An arginine projects from a helix of an Enterobacterales immunity protein, the target here, with a second arginine one turn along and hydrophobic side chains nearby. The binder was an antibody Fv directed at this surface.

Target sequence: MIDLDRLAKEENISDVIAFLVRGEGGFGYPQMDRFFSRHNFSVIGNGEFIRVFEQLRQNGIVVWGDKMLVKKGPNWKEPKFVTEKKYGIE

Starting design: VH: EVKLEESGGGLVQPGGSMKLSCVASGFPSGYKTFNWVRQSPEKGLEWVAEILLFPDIDVTYYAESVKGRFTISSDKSKRSVYLQMNNLRAEDTGIYFCSLLSSIFQYWGQGTLVTVSS VL: QAVVTQESALTTSPGETVTLTCRSSTGAVTTSNYANWVQEKPDHLFTGLIGGTSNRLPGVPARFSGSLIGDKAALTITGAQTDDEAIYFCALYLDADLVFGGGTKLTVL

Folding the sequences together gives this model.
Amino acid sequence: MIDLDRLAKEENISDVIAFLVRGEGGFGYPQMDRFFSRHNFSVIGNGEFIRVFEQLRQNGIVVWGDKMLVKKGPNWKEPKFVTEKKYGIE
Amino acid sequence: EVKLEESGGGLVQPGGSMKLSCVASGFPSGYKTFNWVRQSPEKGLEWVAEILLFPDIDVTYYAESVKGRFTISSDKSKRSVYLQMNNLRAEDTGIYFCSLLSSIFQYWGQGTLVTVSS
Amino acid sequence: QAVVTQESALTTSPGETVTLTCRSSTGAVTTSNYANWVQEKPDHLFTGLIGGTSNRLPGVPARFSGSLIGDKAALTITGAQTDDEAIYFCALYLDADLVFGGGTKLTVL
């Protein structure tokens, strides 16, 4: 079982966003908002999530898809916590 | 057009079981979080369960009142979410809605009625 | 058990401004509670209005706005219409759980 509270609170928000979109088809922006609302409230409430998300979009790490879908961008890379198997994800 | 359709409700005796279904259409494949919410005259709206669909694993969340009795699951090929309800009680009676709930988006189905009565 | 409390009923008139409130038993409502507002019409037709305290959801008329007022979340309808007669629920994210209020029945006469 993956400890999503720990993942969302201990890892950089940019890496968590990259993780959420790694699957085929990307990840819906509303679902991303819901994920952080459940596992790390503070980053939504203080505006950090929105700020970091826009930086990732501007840097080509994520891109908009249709109907608020978020997809991997051309500069997307596997987050370090995935490549290091910190949470047993793969 | 985004649409959520619930089915599978009906009359069941206390201690019985029932499985609800929710078919999602018009959603891009990236929408991966769905909820069950129920409504009763006595308790109003009550969140029941949520499923988050990751590529490798589904992550599930339950209200304390249903933990150990209800199981939320999915069939991604059918764009369907299910709620298996076991050991039903009278207080589980209500209209069950499949929904997507977030700070920037909300979708609701039409609901399916579950009645738990002798 | 956390409880979310709303006015049980309010009456307004077409063209008037009305404010519905949403209080938490756990303390002051903040932006970290991600207040949501949902409209219910017959027969159990739910329409989302506001998410994340103040975000007007797609297709929702501009007369609906969400805010924090004192210790409460608030839904304000500026220039109420007869078609706004409905039940309005708020929901707060409290201690990782989503908790709905009892709903406010708004009558527009």

Binder residues carry H: for the heavy chain or L: for the light chain, and target residues have no prefix. Numbering is sequential along each chain and follows no antibody scheme. All structures and binding effects were computed, not measured, and may be mistaken.

In the starting model, H:E50 formed salt bridges with R34 and R38. Further along CDR-H2, H:F54 lay against F19, L20 and F27, H:D56 paired with R22, and H:I57 touched I2. H:I104 in CDR-H3 rested on P30 and M68.

## Round 1: H:E50

With H:E50→T, predicted affinity decreased. The CDR-H2 glutamate had paired with R34 and R38, whereas the variant could not be placed reliably on the target. Threonine is shorter and uncharged, so loss of that pairing was the likely cause. The starting design was kept.

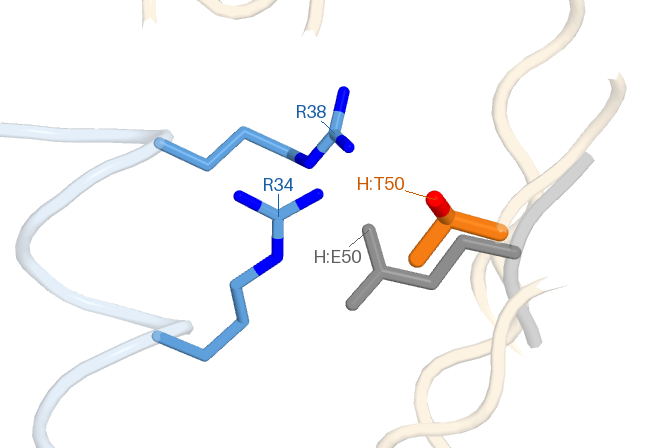
H:E50→T laid onto the earlier pose, with the old side chain gray, the new one orange, and target residues R34 and R38 blue. These views use one predicted model apiece and draw its polar contacts as dashes; the text counts only contacts that most of the models share.

## Round 2: H:E50 and L:Y93

H:E50→Q together with L:Y93→D was expected to reduce affinity. Again the model gave no trustworthy pose. Glutamine keeps the size of glutamate without its charge, and an aspartate in CDR-L3, where the tyrosine had grazed R34, evidently did not compensate. Either replacement could have done harm, and both were dropped.

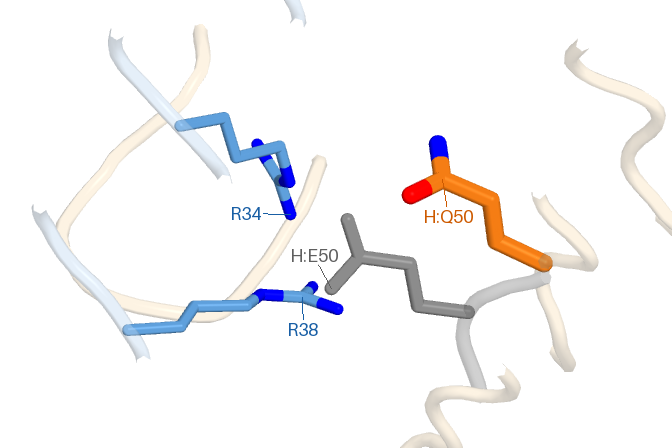
H:E50→Q beside target residues R34 and R38.

## Round 3: H:I104 and L:S32

The pair H:I104→T and L:S32→A left predicted affinity about the same. The smaller, more polar threonine in CDR-H3 still met M68 but no longer P30. In CDR-L1, alanine gave up the serine's faint contact with F41 and G45. Those contacts seemed to matter little, and the starting design remained the best design so far.

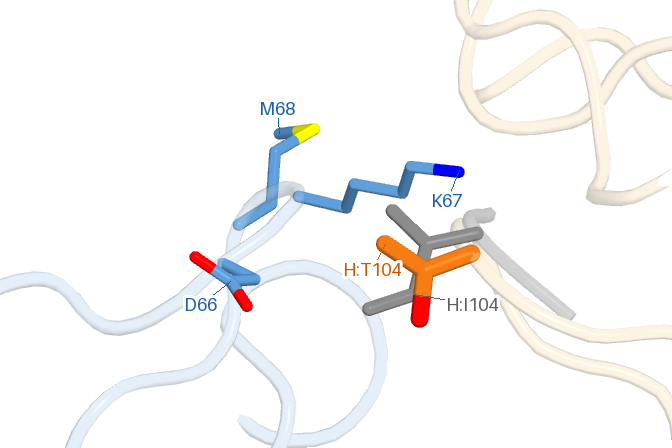
H:I104→T near D66, K67 and M68, with the old binder laid onto the new pose.

## Round 4: H:Y31 and L:Y34

Predicted affinity fell when H:Y31→I was combined with L:Y34→T. H:Y31 in CDR-H1 had lain against Q31 and hydrogen-bonded to the K67 backbone, while L:Y34 in CDR-L1 had touched I44. The smaller side chains may have lacked the reach, but the variant's placement was too uncertain to tell. Neither was retained.

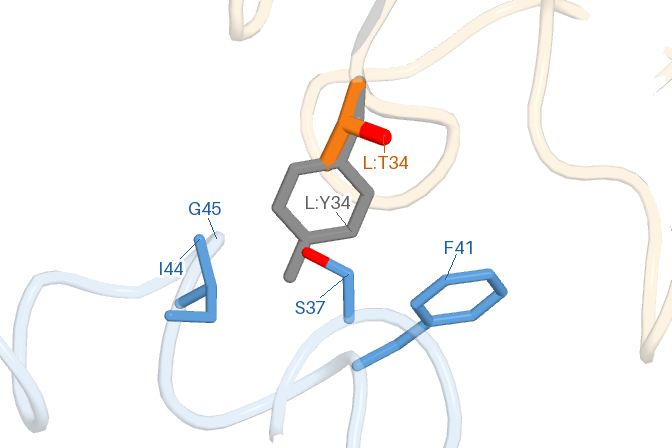
L:Y34→T laid onto the earlier pose, near S37, F41, I44 and G45.

## Round 5: H:I104 and L:Y93

H:I104→L with L:Y93→W made no appreciable difference to predicted affinity. Leucine leaned on K67 in place of P30 and M68, and the broader tryptophan ring settled against R34, which tyrosine had only brushed. The rearrangement brought no evident net benefit and was not carried forward.

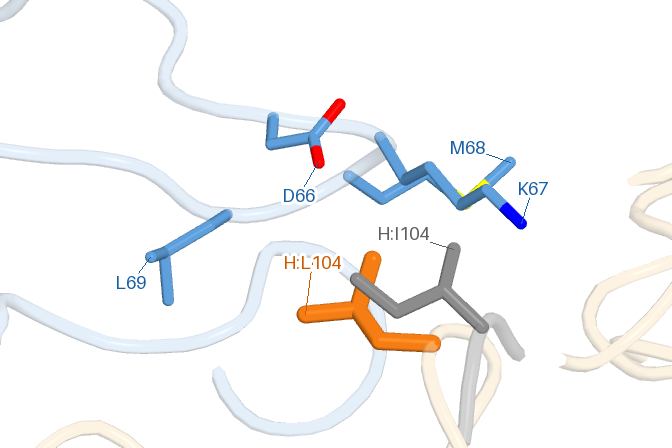
H:I104→L near D66, K67, M68 and L69, with the old binder laid onto the new pose.

## Round 6: H:I57

The replacement H:I57→F increased predicted affinity. At this CDR-H2 position isoleucine had touched I2, while phenylalanine also reached F19 and I89. The pose shifted, and L:Y34 gained contact with M68 as H:I104 lost it. Fuller engagement of this corner of the target, or the shift itself, may have supplied the gain. This became the best design so far.

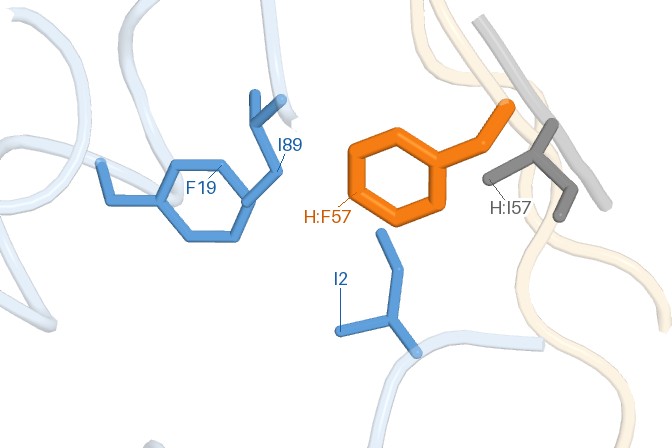
H:I57→F among I2, F19 and I89.

## Round 7: H:I104

After H:I104→V, predicted affinity was essentially unchanged. In the shifted pose isoleucine rested on K67, and valine, one carbon smaller, did the same. Elsewhere H:P55 came away from G23 at no apparent cost. Isoleucine was kept.

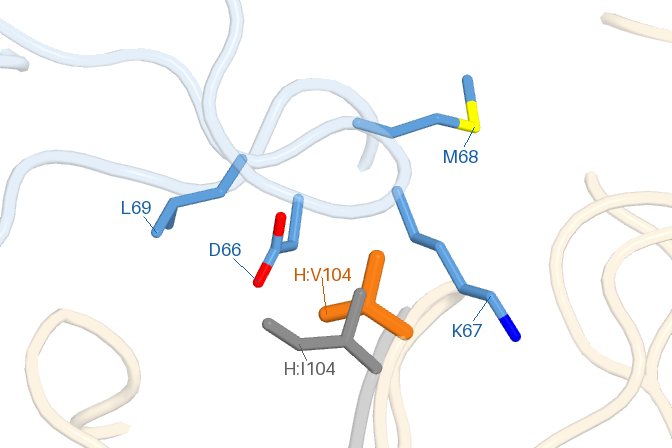
H:I104→V beside D66, K67, M68 and L69.

## Round 8: H:L52 and L:G52

Combining H:L52→I with L:G52→F was expected neither to enhance nor to reduce affinity. Isoleucine preserved the leucine's contact with F27. The CDR-L2 glycine had skimmed M68, but the new ring found no stable partner. H:I104 took over contact with M68 from H:S103 and L:Y34, and H:Y61 gained a hydrogen bond to H39. These exchanges appeared to balance, and the pair was set aside.

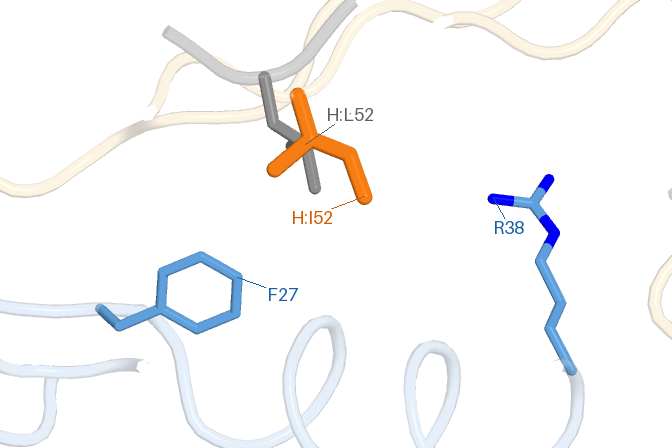
H:L52→I with F27 and R38.

## Round 9: L:G52

Predicted affinity held level with L:G52→D. Aspartate made fuller contact with M68 than glycine had, and H:Y61 hydrogen-bonded to H39, but L:Y34 left M68. The methionine seemed merely to have changed partners, and glycine stayed.

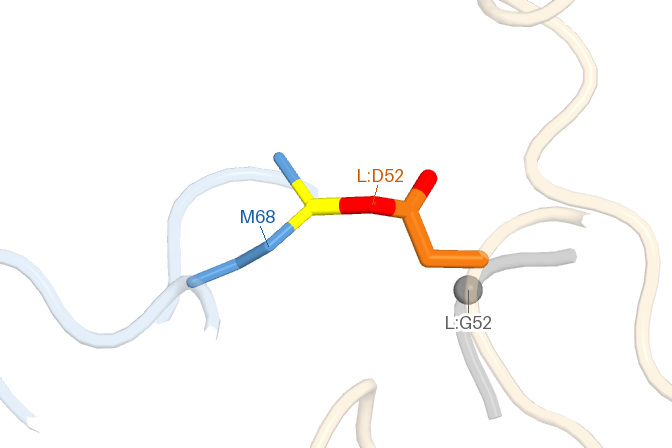
L:G52→D next to M68.

## Round 10: H:S29

H:S29→M had little effect on predicted affinity. The CDR-H1 serine had been at the fringe of E24 and G25, and methionine made no lasting contact. H:Y31 moved against R22 and G23, hydrogen-bonding to the arginine. This perhaps offset the loss of the H:D56 salt bridge to R22 and of the contacts of H:F54 with F27 and H:P55 with G23. The replacement was not adopted.

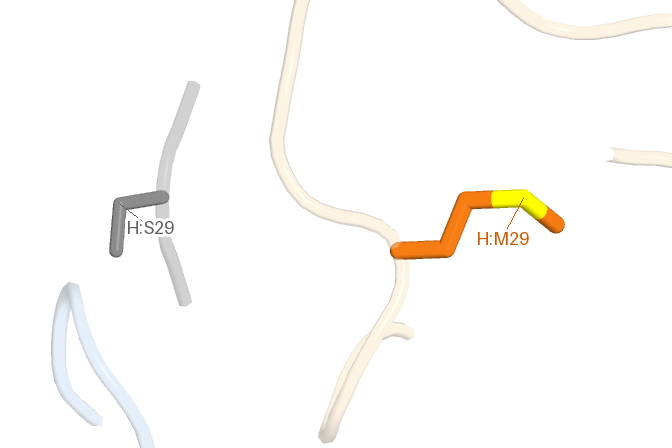
H:S29→M with the old binder laid onto the new pose and no target residue close enough to draw.

## Round 11: H:L101 and L:Y93

When H:L101→D was paired with L:Y93→W, predicted affinity increased greatly. The CDR-H3 leucine had scarcely reached Q31, whereas aspartate formed a salt bridge with R34. Tryptophan lay against the same arginine, as tyrosine had by this stage. An acid and a broad aromatic ring suit the flat, positive end of an arginine well.

H:S103 also traded its packing against M68 for hydrogen bonds to Q31 and the M68 backbone, and H:Y61 bonded to H39. H:P55 left G23, and L:A96 lost a backbone hydrogen bond to R34. The new salt bridge was a plausible contributor, but neither replacement was tested alone. Both entered the best design so far.

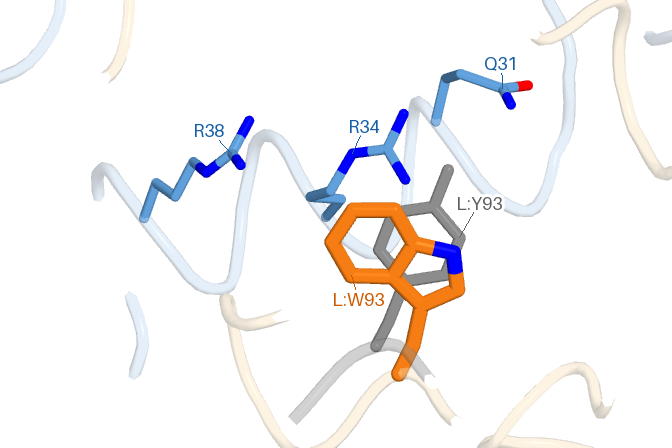
L:Y93→W alongside Q31, R34 and R38.

## Round 12: H:F54 and L:L57

H:F54→L plus L:L57→F was expected to enhance affinity. Leucine kept F19 but gave up L20 and F27, while the CDR-L2 position had no stable target contact before or after. H:F57 now reached L4, H:D56 met I89 while losing a hydrogen bond to the E90 backbone, and H:I104 left P30. A smaller side chain may have let CDR-H2 settle differently, though the contacts did not clearly explain the gain. Both replacements were carried forward.

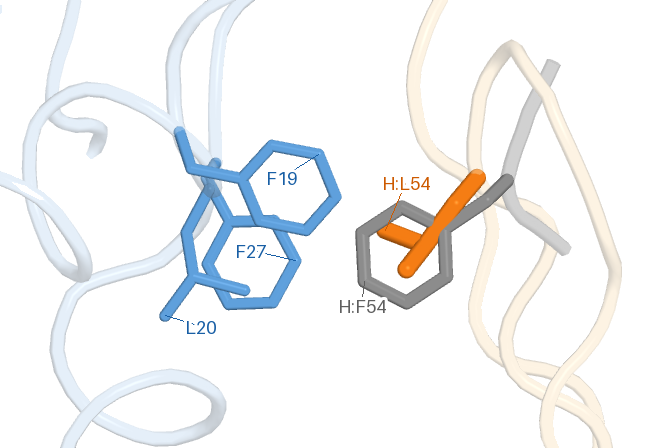
H:F54→L near F19, L20 and F27.

## Round 13: H:D56 and H:F105

Together, H:D56→E and H:F105→L lowered predicted affinity. The longer acid kept R22 and I89 and added F19, but leucine in CDR-H3 lost the ring's contact with K67. Also gone were the H:D101 salt bridge to R34, the H:S103 hydrogen bond to the K67 backbone, and the packing of H:Y61 against H39. This suggested a disturbed CDR-H3, although either replacement could have been responsible. Both were discarded.

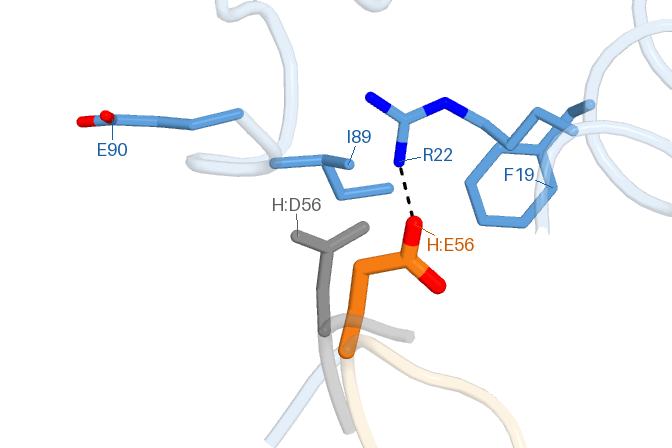
H:D56→E with F19, R22, I89 and E90.

## Round 14: H:S29 and L:Y34

With H:S29→T and L:Y34→M, predicted affinity decreased sharply. Serine had by now formed a hydrogen bond to E24, which threonine only grazed. Methionine stayed against P30 and D33 but lacked the tyrosine's hydrogen bond to D33 and its contact with M68. H:S103 lost its bonds to Q31 and the M68 backbone, and H:L54 slid from F19 to F27. New packing by H:S103 and L:N55 apparently could not make up for the polar contacts. The round 12 design stood.

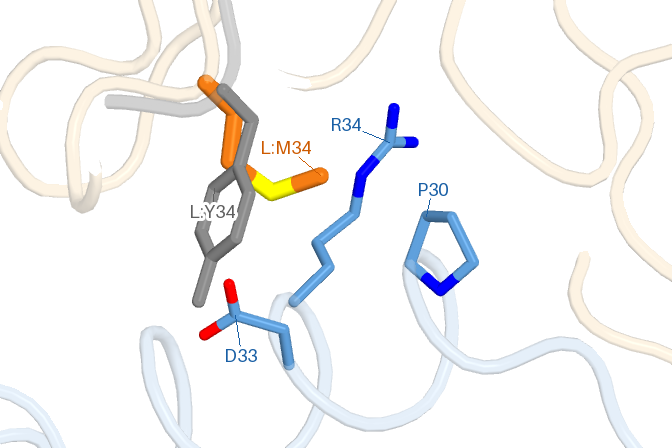
L:Y34→M near P30, D33 and R34, with the old binder laid onto the new pose.

## Round 15: H:F57

H:F57→E left predicted affinity roughly where it was. Phenylalanine had covered I2, L4, F19 and I89; glutamate lay along M1 and I2 and hydrogen-bonded to the I2 backbone, while H:D56 lost I89. The polar bond may have substituted for hydrophobic packing, implying more than one way to engage this corner. Phenylalanine was retained.

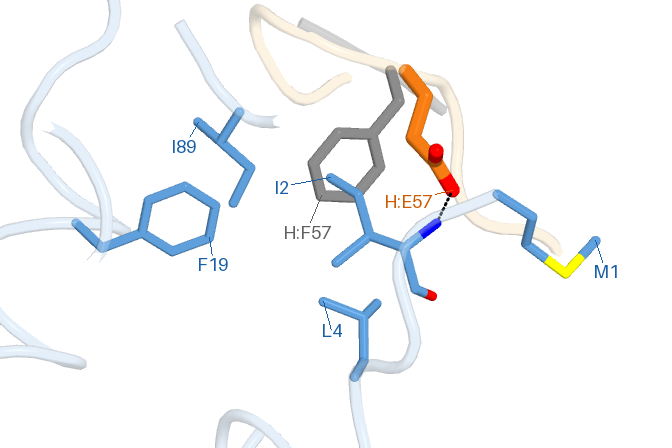
H:F57→E amid M1, I2, L4, F19 and I89.

## Round 16: L:D95

For L:D95→A, no real change in affinity was predicted. The CDR-L3 aspartate had rested against F41, and alanine just brushed S37. The acid had formed no salt bridge, which may be why it was dispensable. The best design so far was unchanged.

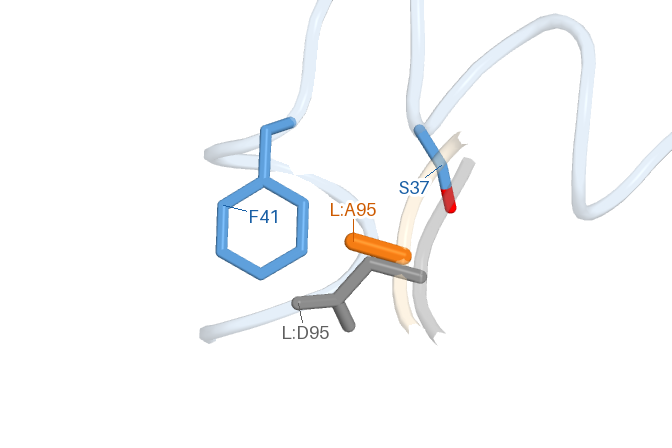
L:D95→A beside S37 and F41.

## Round 17: H:G30

Predicted affinity stayed much the same after H:G30→A. The CDR-H1 glycine had shared a backbone-to-backbone hydrogen bond with E24, while alanine touched L69 instead. The trade looked even, and glycine was kept.

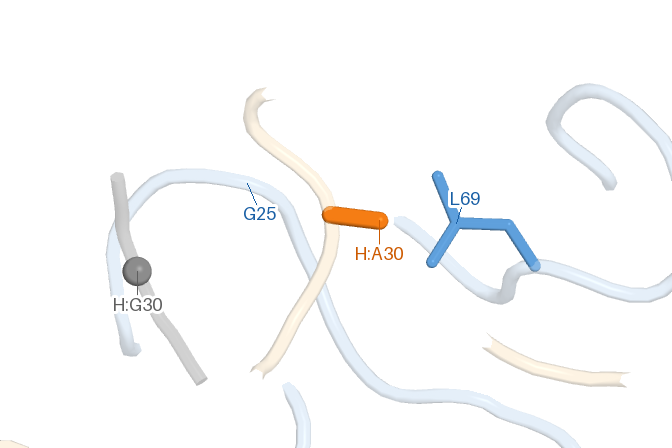
H:G30→A near G25 and L69, with the old binder laid onto the new pose.

## Round 18: H:I104

H:I104→V, now made in the round 12 design, was again neutral for predicted affinity. Valine held the same contacts with K67 and M68. Hydrogen bonds appeared from H:G30 to the G25 backbone and from H:S103 to the L69 backbone, and L:N55 met K67, with no evident benefit. Valine was not adopted.

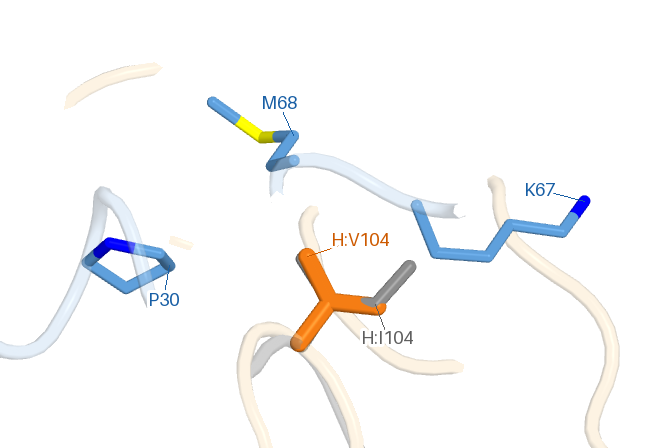
H:I104→V with P30, K67 and M68.

## The resulting design

The best design overall came from round 12, with a predicted affinity far above that of the start and a confidently modelled interface. It carried H:F54→L, H:I57→F, H:L101→D, L:L57→F and L:Y93→W.

Final design: VH: EVKLEESGGGLVQPGGSMKLSCVASGFPSGYKTFNWVRQSPEKGLEWVAEILLLPDFDVTYYAESVKGRFTISSDKSKRSVYLQMNNLRAEDTGIYFCSLDSSIFQYWGQGTLVTVSS VL: QAVVTQESALTTSPGETVTLTCRSSTGAVTTSNYANWVQEKPDHLFTGLIGGTSNRFPGVPARFSGSLIGDKAALTITGAQTDDEAIYFCALWLDADLVFGGGTKLTVL

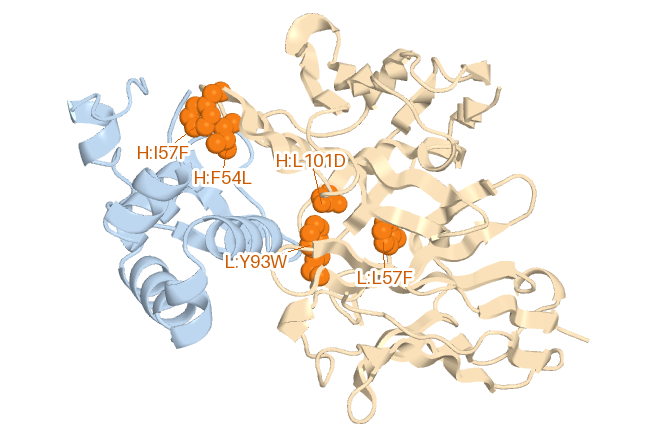
The final complex, with the target pale blue, the binder pale orange, and side chains that differ from the start as orange spheres.

## What the predictions favored

The predictions favored acids facing the target's helical arginines: H:E50 toward R34 and R38, and H:D101 toward R34, with aromatic L:W93 alongside. In CDR-H2 they favored medium-sized hydrophobic residues at H:52 and H:54 against F27 and F19, with H:D56 paired to R22. At H:57, phenylalanine did better than isoleucine, and glutamate later matched it while bonding to the target's backbone.

Across the site, the preferred arrangement kept hydrogen bonds from L:Y34 to D33, from H:S29 to E24, and from H:S103 to Q31 and the backbone of K67 and M68. Positions H:30, H:104, L:52 and L:95 tolerated the replacements tried without gaining from them.

The clearest thing to avoid was removing the charge at H:50. The predictions also argued against replacing the rings of L:Y34, H:Y31 and H:F105, though each was changed only as part of a pair, so its own share of the loss remained uncertain.